The target is a PASTA domain-containing protein from Actinomycetota.

Target sequence: MANTRVHRLISDGPPIRTWVMPDLGGLGRQRAESWVEDSGFRVTVRQVRITGRPAGTVVGQLPLAGYPIRSNDIVELTVAR

Starting antibody Fv, with its heavy chain (HC) and light chain (LC) each numbered sequentially: VH: EVQLEQSGAELMKPGASVKISCKATGYTSSSNYIEWIKQRPGHSLEWIGEIDIEERWTYYNEKVKGKVTFTADASSNTAYMQLSSLTSEDSAVYYCARDEVGGYYWGQGTTLTVSS VL: DIELTQSPATLSVTPGDSVSLSCRASQSVSSFLHWYQQKSHESPRLLIKYSSLSISGIPSRFSGSGSGTDFTLSINSVETEDFGVYFCQQVLNNPLTFGGGTKLDIK

All structures and outcomes here are computed predictions, not laboratory measurements.

## Round 1: HC S30K, LC L53M

Together, HC S30K and LC L53M are predicted to strengthen binding. In CDR-H1, lysine trades serine's hydrogen bond to target E33 for packing against it, and its charge may suit this acidic helix. LC M53 rests on target D38, as leucine did. Both mutations enter the working design.

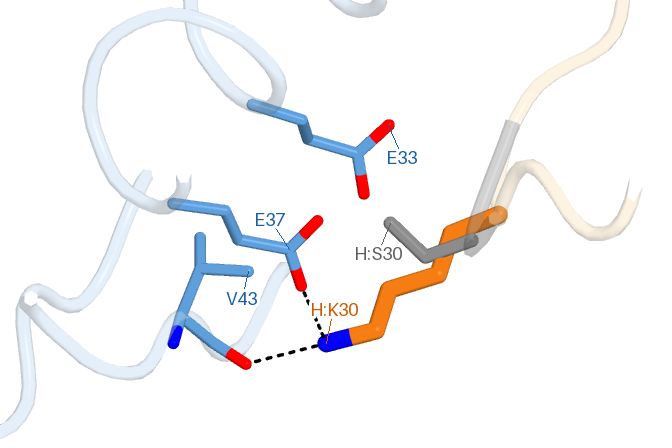
HC S30K near target E33 and E37, with the old side chain gray, the new one orange and target residues blue. In every panel, a dashed line is a polar contact in that particular model; only those that persist from model to model count as bonds in the text.

## Round 2: HC S31E, HC W57K

With HC S31E and HC W57K, the antibody is expected to be a much weaker binder. No reliable pose emerges. HC S31 had hydrogen-bonded to target E33, which glutamate could repel. HC W57, in CDR-H2, had covered target Q47, A55, G56, V79 and R81, a broad patch that lysine probably cannot fill. Neither mutation is kept.

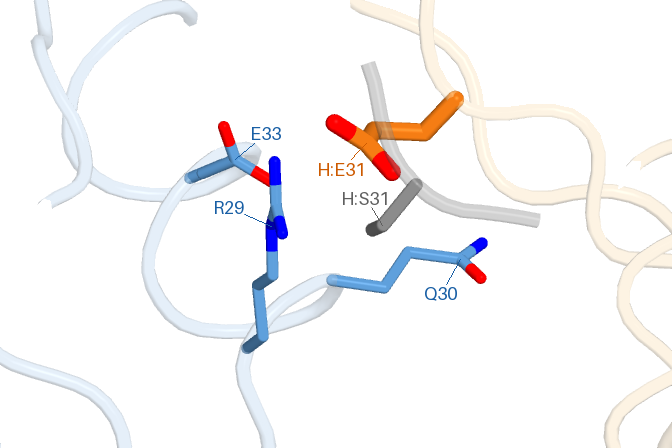
HC S31E with target R29, Q30 and E33.

## Round 3: HC R98Y, LC Y50L

Combining HC R98Y with LC Y50L is predicted to weaken binding sharply. The model cannot place the antibody with confidence. HC R98 only grazed target Q30, whereas LC Y50 lay against target W35 and D38 and hydrogen-bonded to the W35 backbone. Losing that ring and hydroxyl is a plausible cause, though not isolated. Both mutations are dropped.

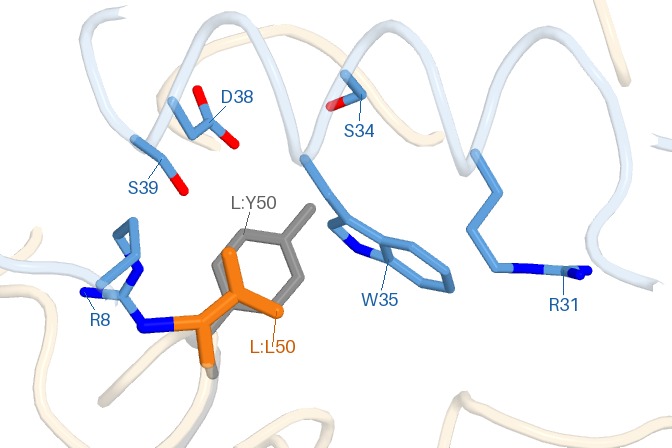
LC Y50L with target S34, W35 and D38.

## Round 4: HC G102K, LC L92R

The variant carrying HC G102K and LC L92R is expected to be a much stronger binder. In CDR-L3, leucine hardly reached target L27; arginine packs against it and hydrogen-bonds to the backbone of target D23 and G25. HC K102, in CDR-H3, retains glycine's backbone hydrogen bond to target D38 and adds positive charge near that acid. Either could contribute, and both join the working design.

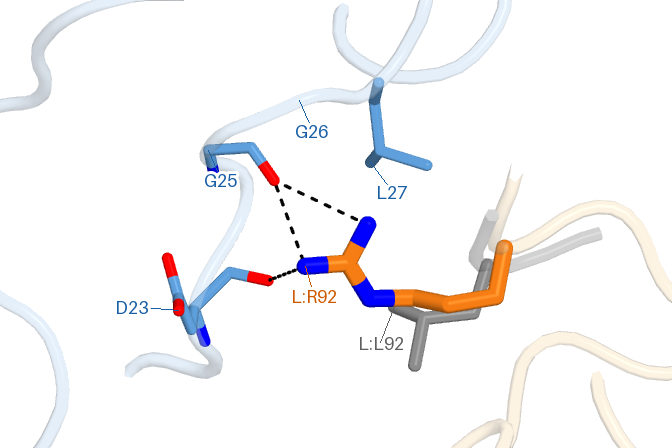
LC L92R beside target D23, G25 and L27.

## Round 5: HC D99E

HC D99E is predicted to weaken binding. Aspartate only brushed target Q30, R31 and S34. The longer glutamate gains contacts with Q30 and S34 but brings negative charge near target D38, which may outweigh them. Hydrogen bonds from HC S31 and E50 also disappear. Aspartate stays.

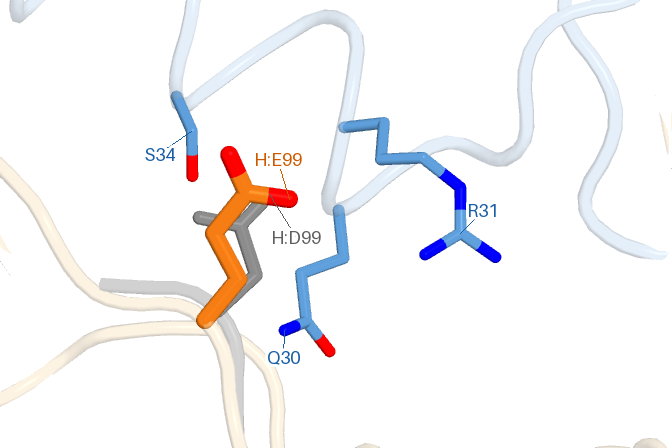
HC D99E among target Q30, R31 and S34.

## Round 6: HC K30R

HC K30R leaves predicted binding about the same. In the current working design, lysine forms a salt bridge with target E37, and arginine does likewise. Either long, positive side chain seems to serve, and lysine is retained.

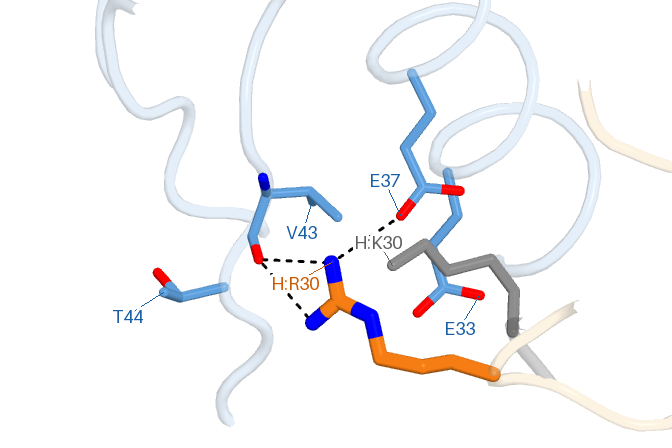
HC K30R near target E33 and E37.

## Round 7: HC E35Q, LC F32Y

Pairing HC E35Q with LC F32Y gives what is expected to be a far weaker binder. Neutral glutamine gives up glutamate's salt bridge to target R31. Tyrosine in CDR-L1 still meets target L27 and W35 but loses L24, perhaps because its hydroxyl fits this hydrophobic patch poorly. Their effects cannot be separated, and neither is kept.

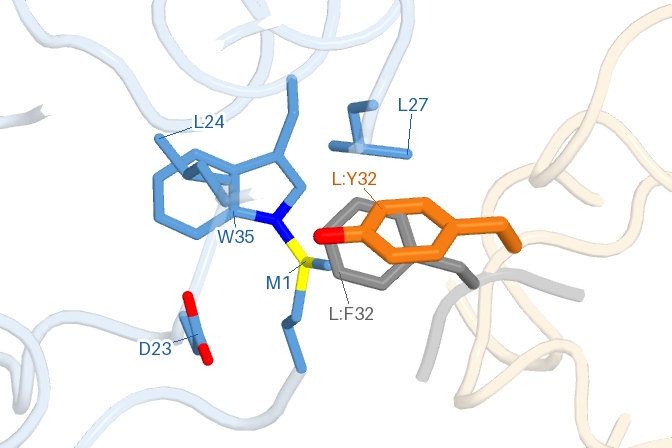
LC F32Y with target L24, L27 and W35.

## Round 8: HC S31G

Predicted binding weakens with HC S31G. Serine sat against target R29 and Q30 and hydrogen-bonded to E33, while glycine holds no lasting contact. The small hydroxyl side chain appears useful, and it stays.

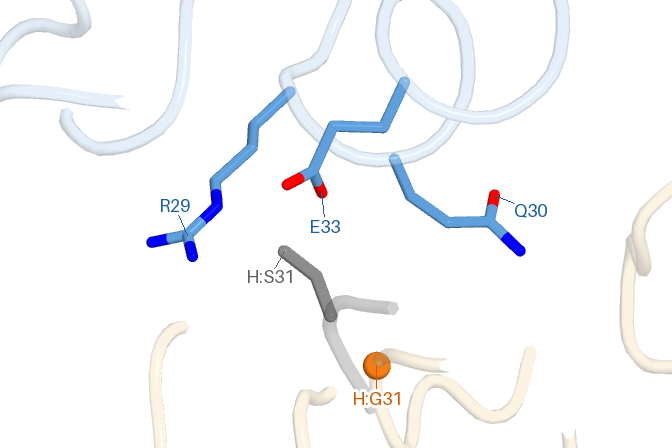
HC S31G with target R29, Q30 and E33.

## Round 9: LC L96F

LC L96F is predicted to weaken binding greatly. Both side chains pack against target R31, so that contact does not explain the drop. The larger ring may shift the interface, since HC S31, E50 and W57 each lose a contact. Leucine remains.

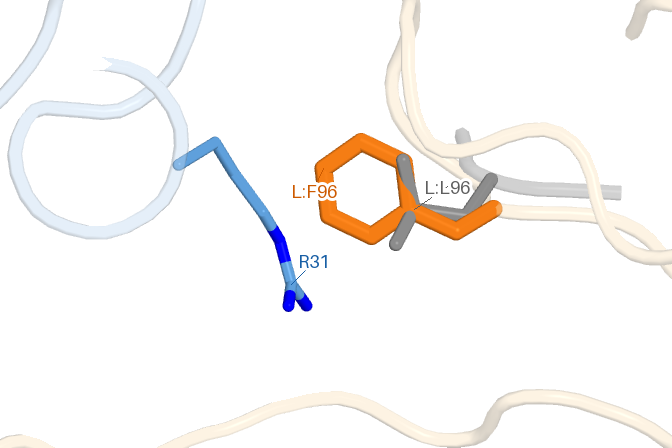
LC L96F next to target R31.

## Round 10: HC K30S, LC M53L

Reverting through HC K30S and LC M53L is expected to make a weaker binder. Serine exchanges the salt bridge with target E37 for a hydrogen bond to E33, while LC position 53 touches target D38 either way. The lost charge pair is the more visible change, though not isolated. The working design is unchanged.

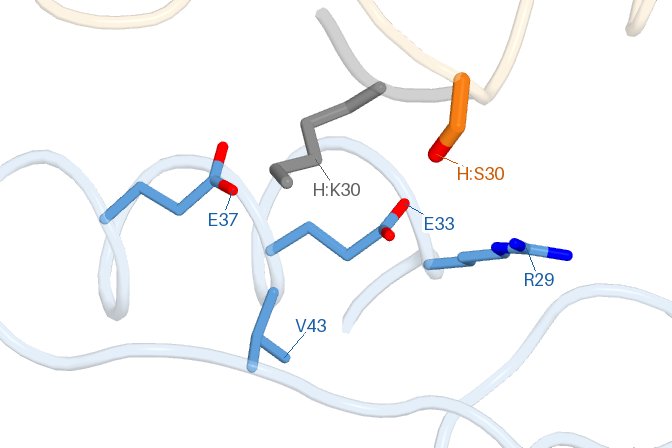
HC K30S near target E33 and E37.

## Round 11: HC K102R

HC K102R is predicted to weaken binding. Both residues hydrogen-bond to target D38 through their backbone, and the contacts offer no explanation. Positive charge alone is evidently not the whole story, and lysine stays.

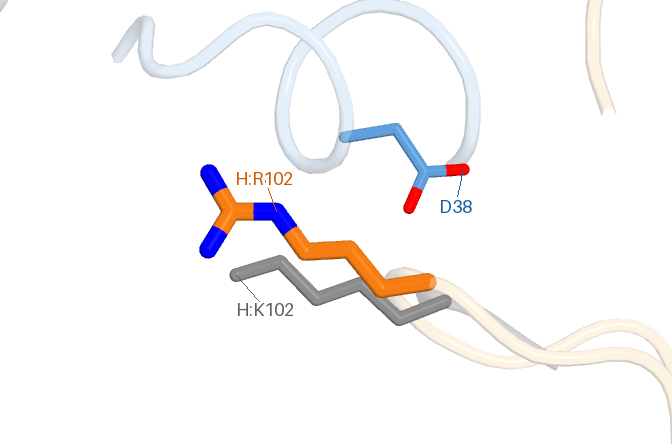
HC K102R beside target D38.

## Round 12: LC V91I

With LC V91I, the antibody is expected to be a stronger binder. Isoleucine packs against target R31 as valine did, and its extra carbon may improve the fit. HC K30, HC Y59 and LC F32 gain contacts with target Q30, P54 and P22, respectively, although LC R92 loses its bond to target D23. The mutation is carried forward.

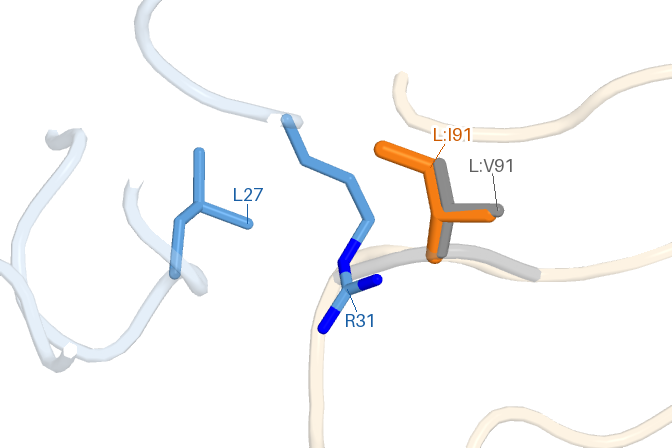
LC V91I with target L27 and R31.

## Round 13: HC D99E, LC R92D

HC D99E plus LC R92D is predicted to weaken binding severely. HC E99 again approaches the like-charged target D38. LC D92 loses arginine's hydrogen bond to the target G25 backbone and scarcely reaches L27. HC D99E alone cost less in an earlier design, suggesting that LC R92D adds to the loss. Neither is kept.

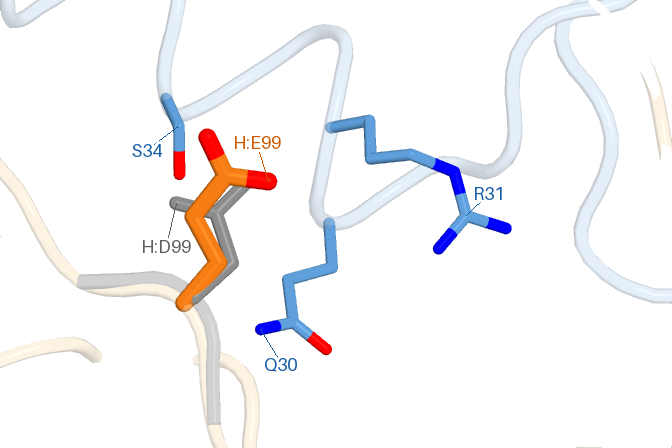
HC D99E with target Q30, R31 and S34.

## Round 14: LC I91T, LC L96Q

The LC I91T and LC L96Q variant is expected to be a much weaker binder. Threonine still packs against target R31, and glutamine replaces leucine's packing with a hydrogen bond to it. HC K30 also loses several contacts. Target R31 may prefer nonpolar neighbors at these positions, so the new bond need not be a gain. Both mutations are dropped.

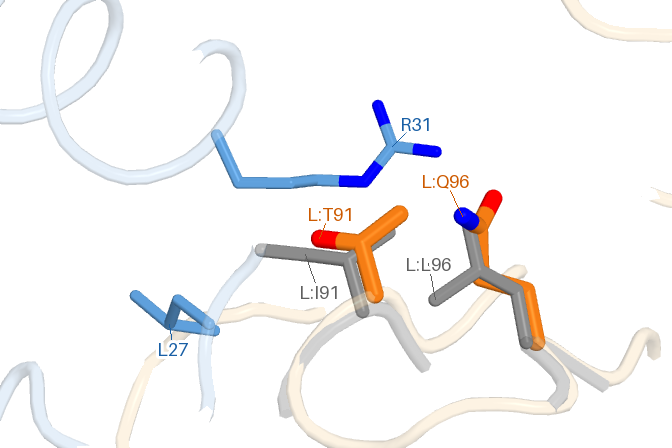
LC I91T and LC L96Q with target L27 and R31.

## Round 15: HC K30S

On its own, HC K30S is predicted to weaken binding. Lysine now lies along target Q30, E33 and S34, hydrogen-bonding to S34 and the Q30 backbone. Serine only skims target R29 and E33. This supports a role for the long side chain, which is retained.

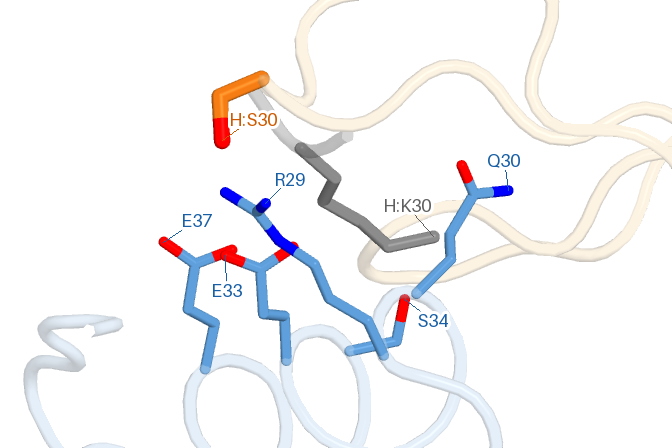
HC K30S along target Q30, E33 and S34.

## Round 16: HC S31Y, HC E50D

HC S31Y with HC E50D yields what is expected to be a weaker binder. Tyrosine packs on target Q30, E33 and S34 but forfeits serine's hydrogen bonds to E33, and may crowd HC K30, which loses contacts there. The shorter HC D50 keeps the salt bridge to target R31 but loses the bond to Q30. Neither mutation is adopted.

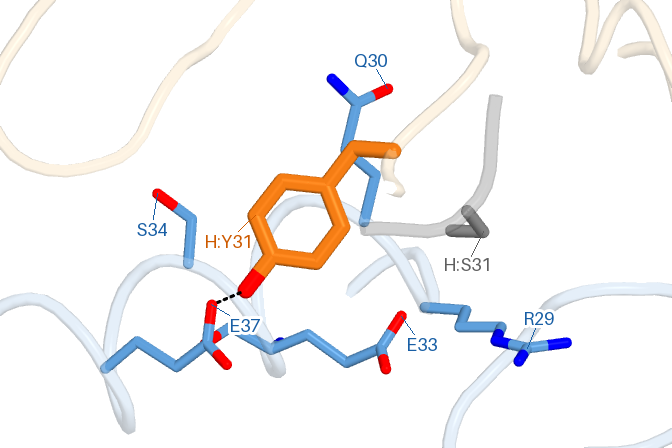
HC S31Y with target Q30, E33 and S34.

## The final design

The best design comes from round 12 and carries HC S30K and G102K with LC L53M, V91I and L92R. It has a confidently modelled interface and is expected to be a much stronger binder than the starting antibody.

Final sequence: VH: EVQLEQSGAELMKPGASVKISCKATGYTSKSNYIEWIKQRPGHSLEWIGEIDIEERWTYYNEKVKGKVTFTADASSNTAYMQLSSLTSEDSAVYYCARDEVKGYYWGQGTTLTVSS VL: DIELTQSPATLSVTPGDSVSLSCRASQSVSSFLHWYQQKSHESPRLLIKYSSMSISGIPSRFSGSGSGTDFTLSINSVETEDFGVYFCQQIRNNPLTFGGGTKLDIK

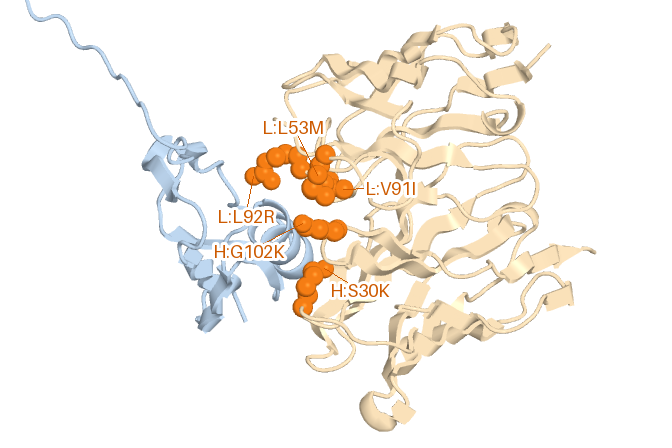
The final complex, with the target pale blue, the binder pale orange and side chains that differ from the start as orange spheres.

## What the target wants

The predictions center on the target helix from R29 to D38. Along its acidic side they favor lysine or arginine at HC 30, serine at HC 31 and lysine at HC 102, with LC K49 and Y50 meeting target D38. Around target R31 they favor the acids HC E35 and E50, alongside aliphatic packing from LC I91 and L96.

On the flanks, the favored design has LC R92 reaching the backbone of the target G25 loop, LC F32 against target L24, L27 and W35, and HC W57 over the patch around target V79. Support for these three, and for LC Y50 and HC E35 and E50, rests on contacts and paired mutations.

The predictions disfavor glutamate at HC 99, arginine at HC 102, serine at HC 30, glycine at HC 31 and phenylalanine at LC 96. Paired mutations also caution against an acid at LC 92, polar residues at LC 91 and 96, and replacing the aromatics at HC 57 and LC 50.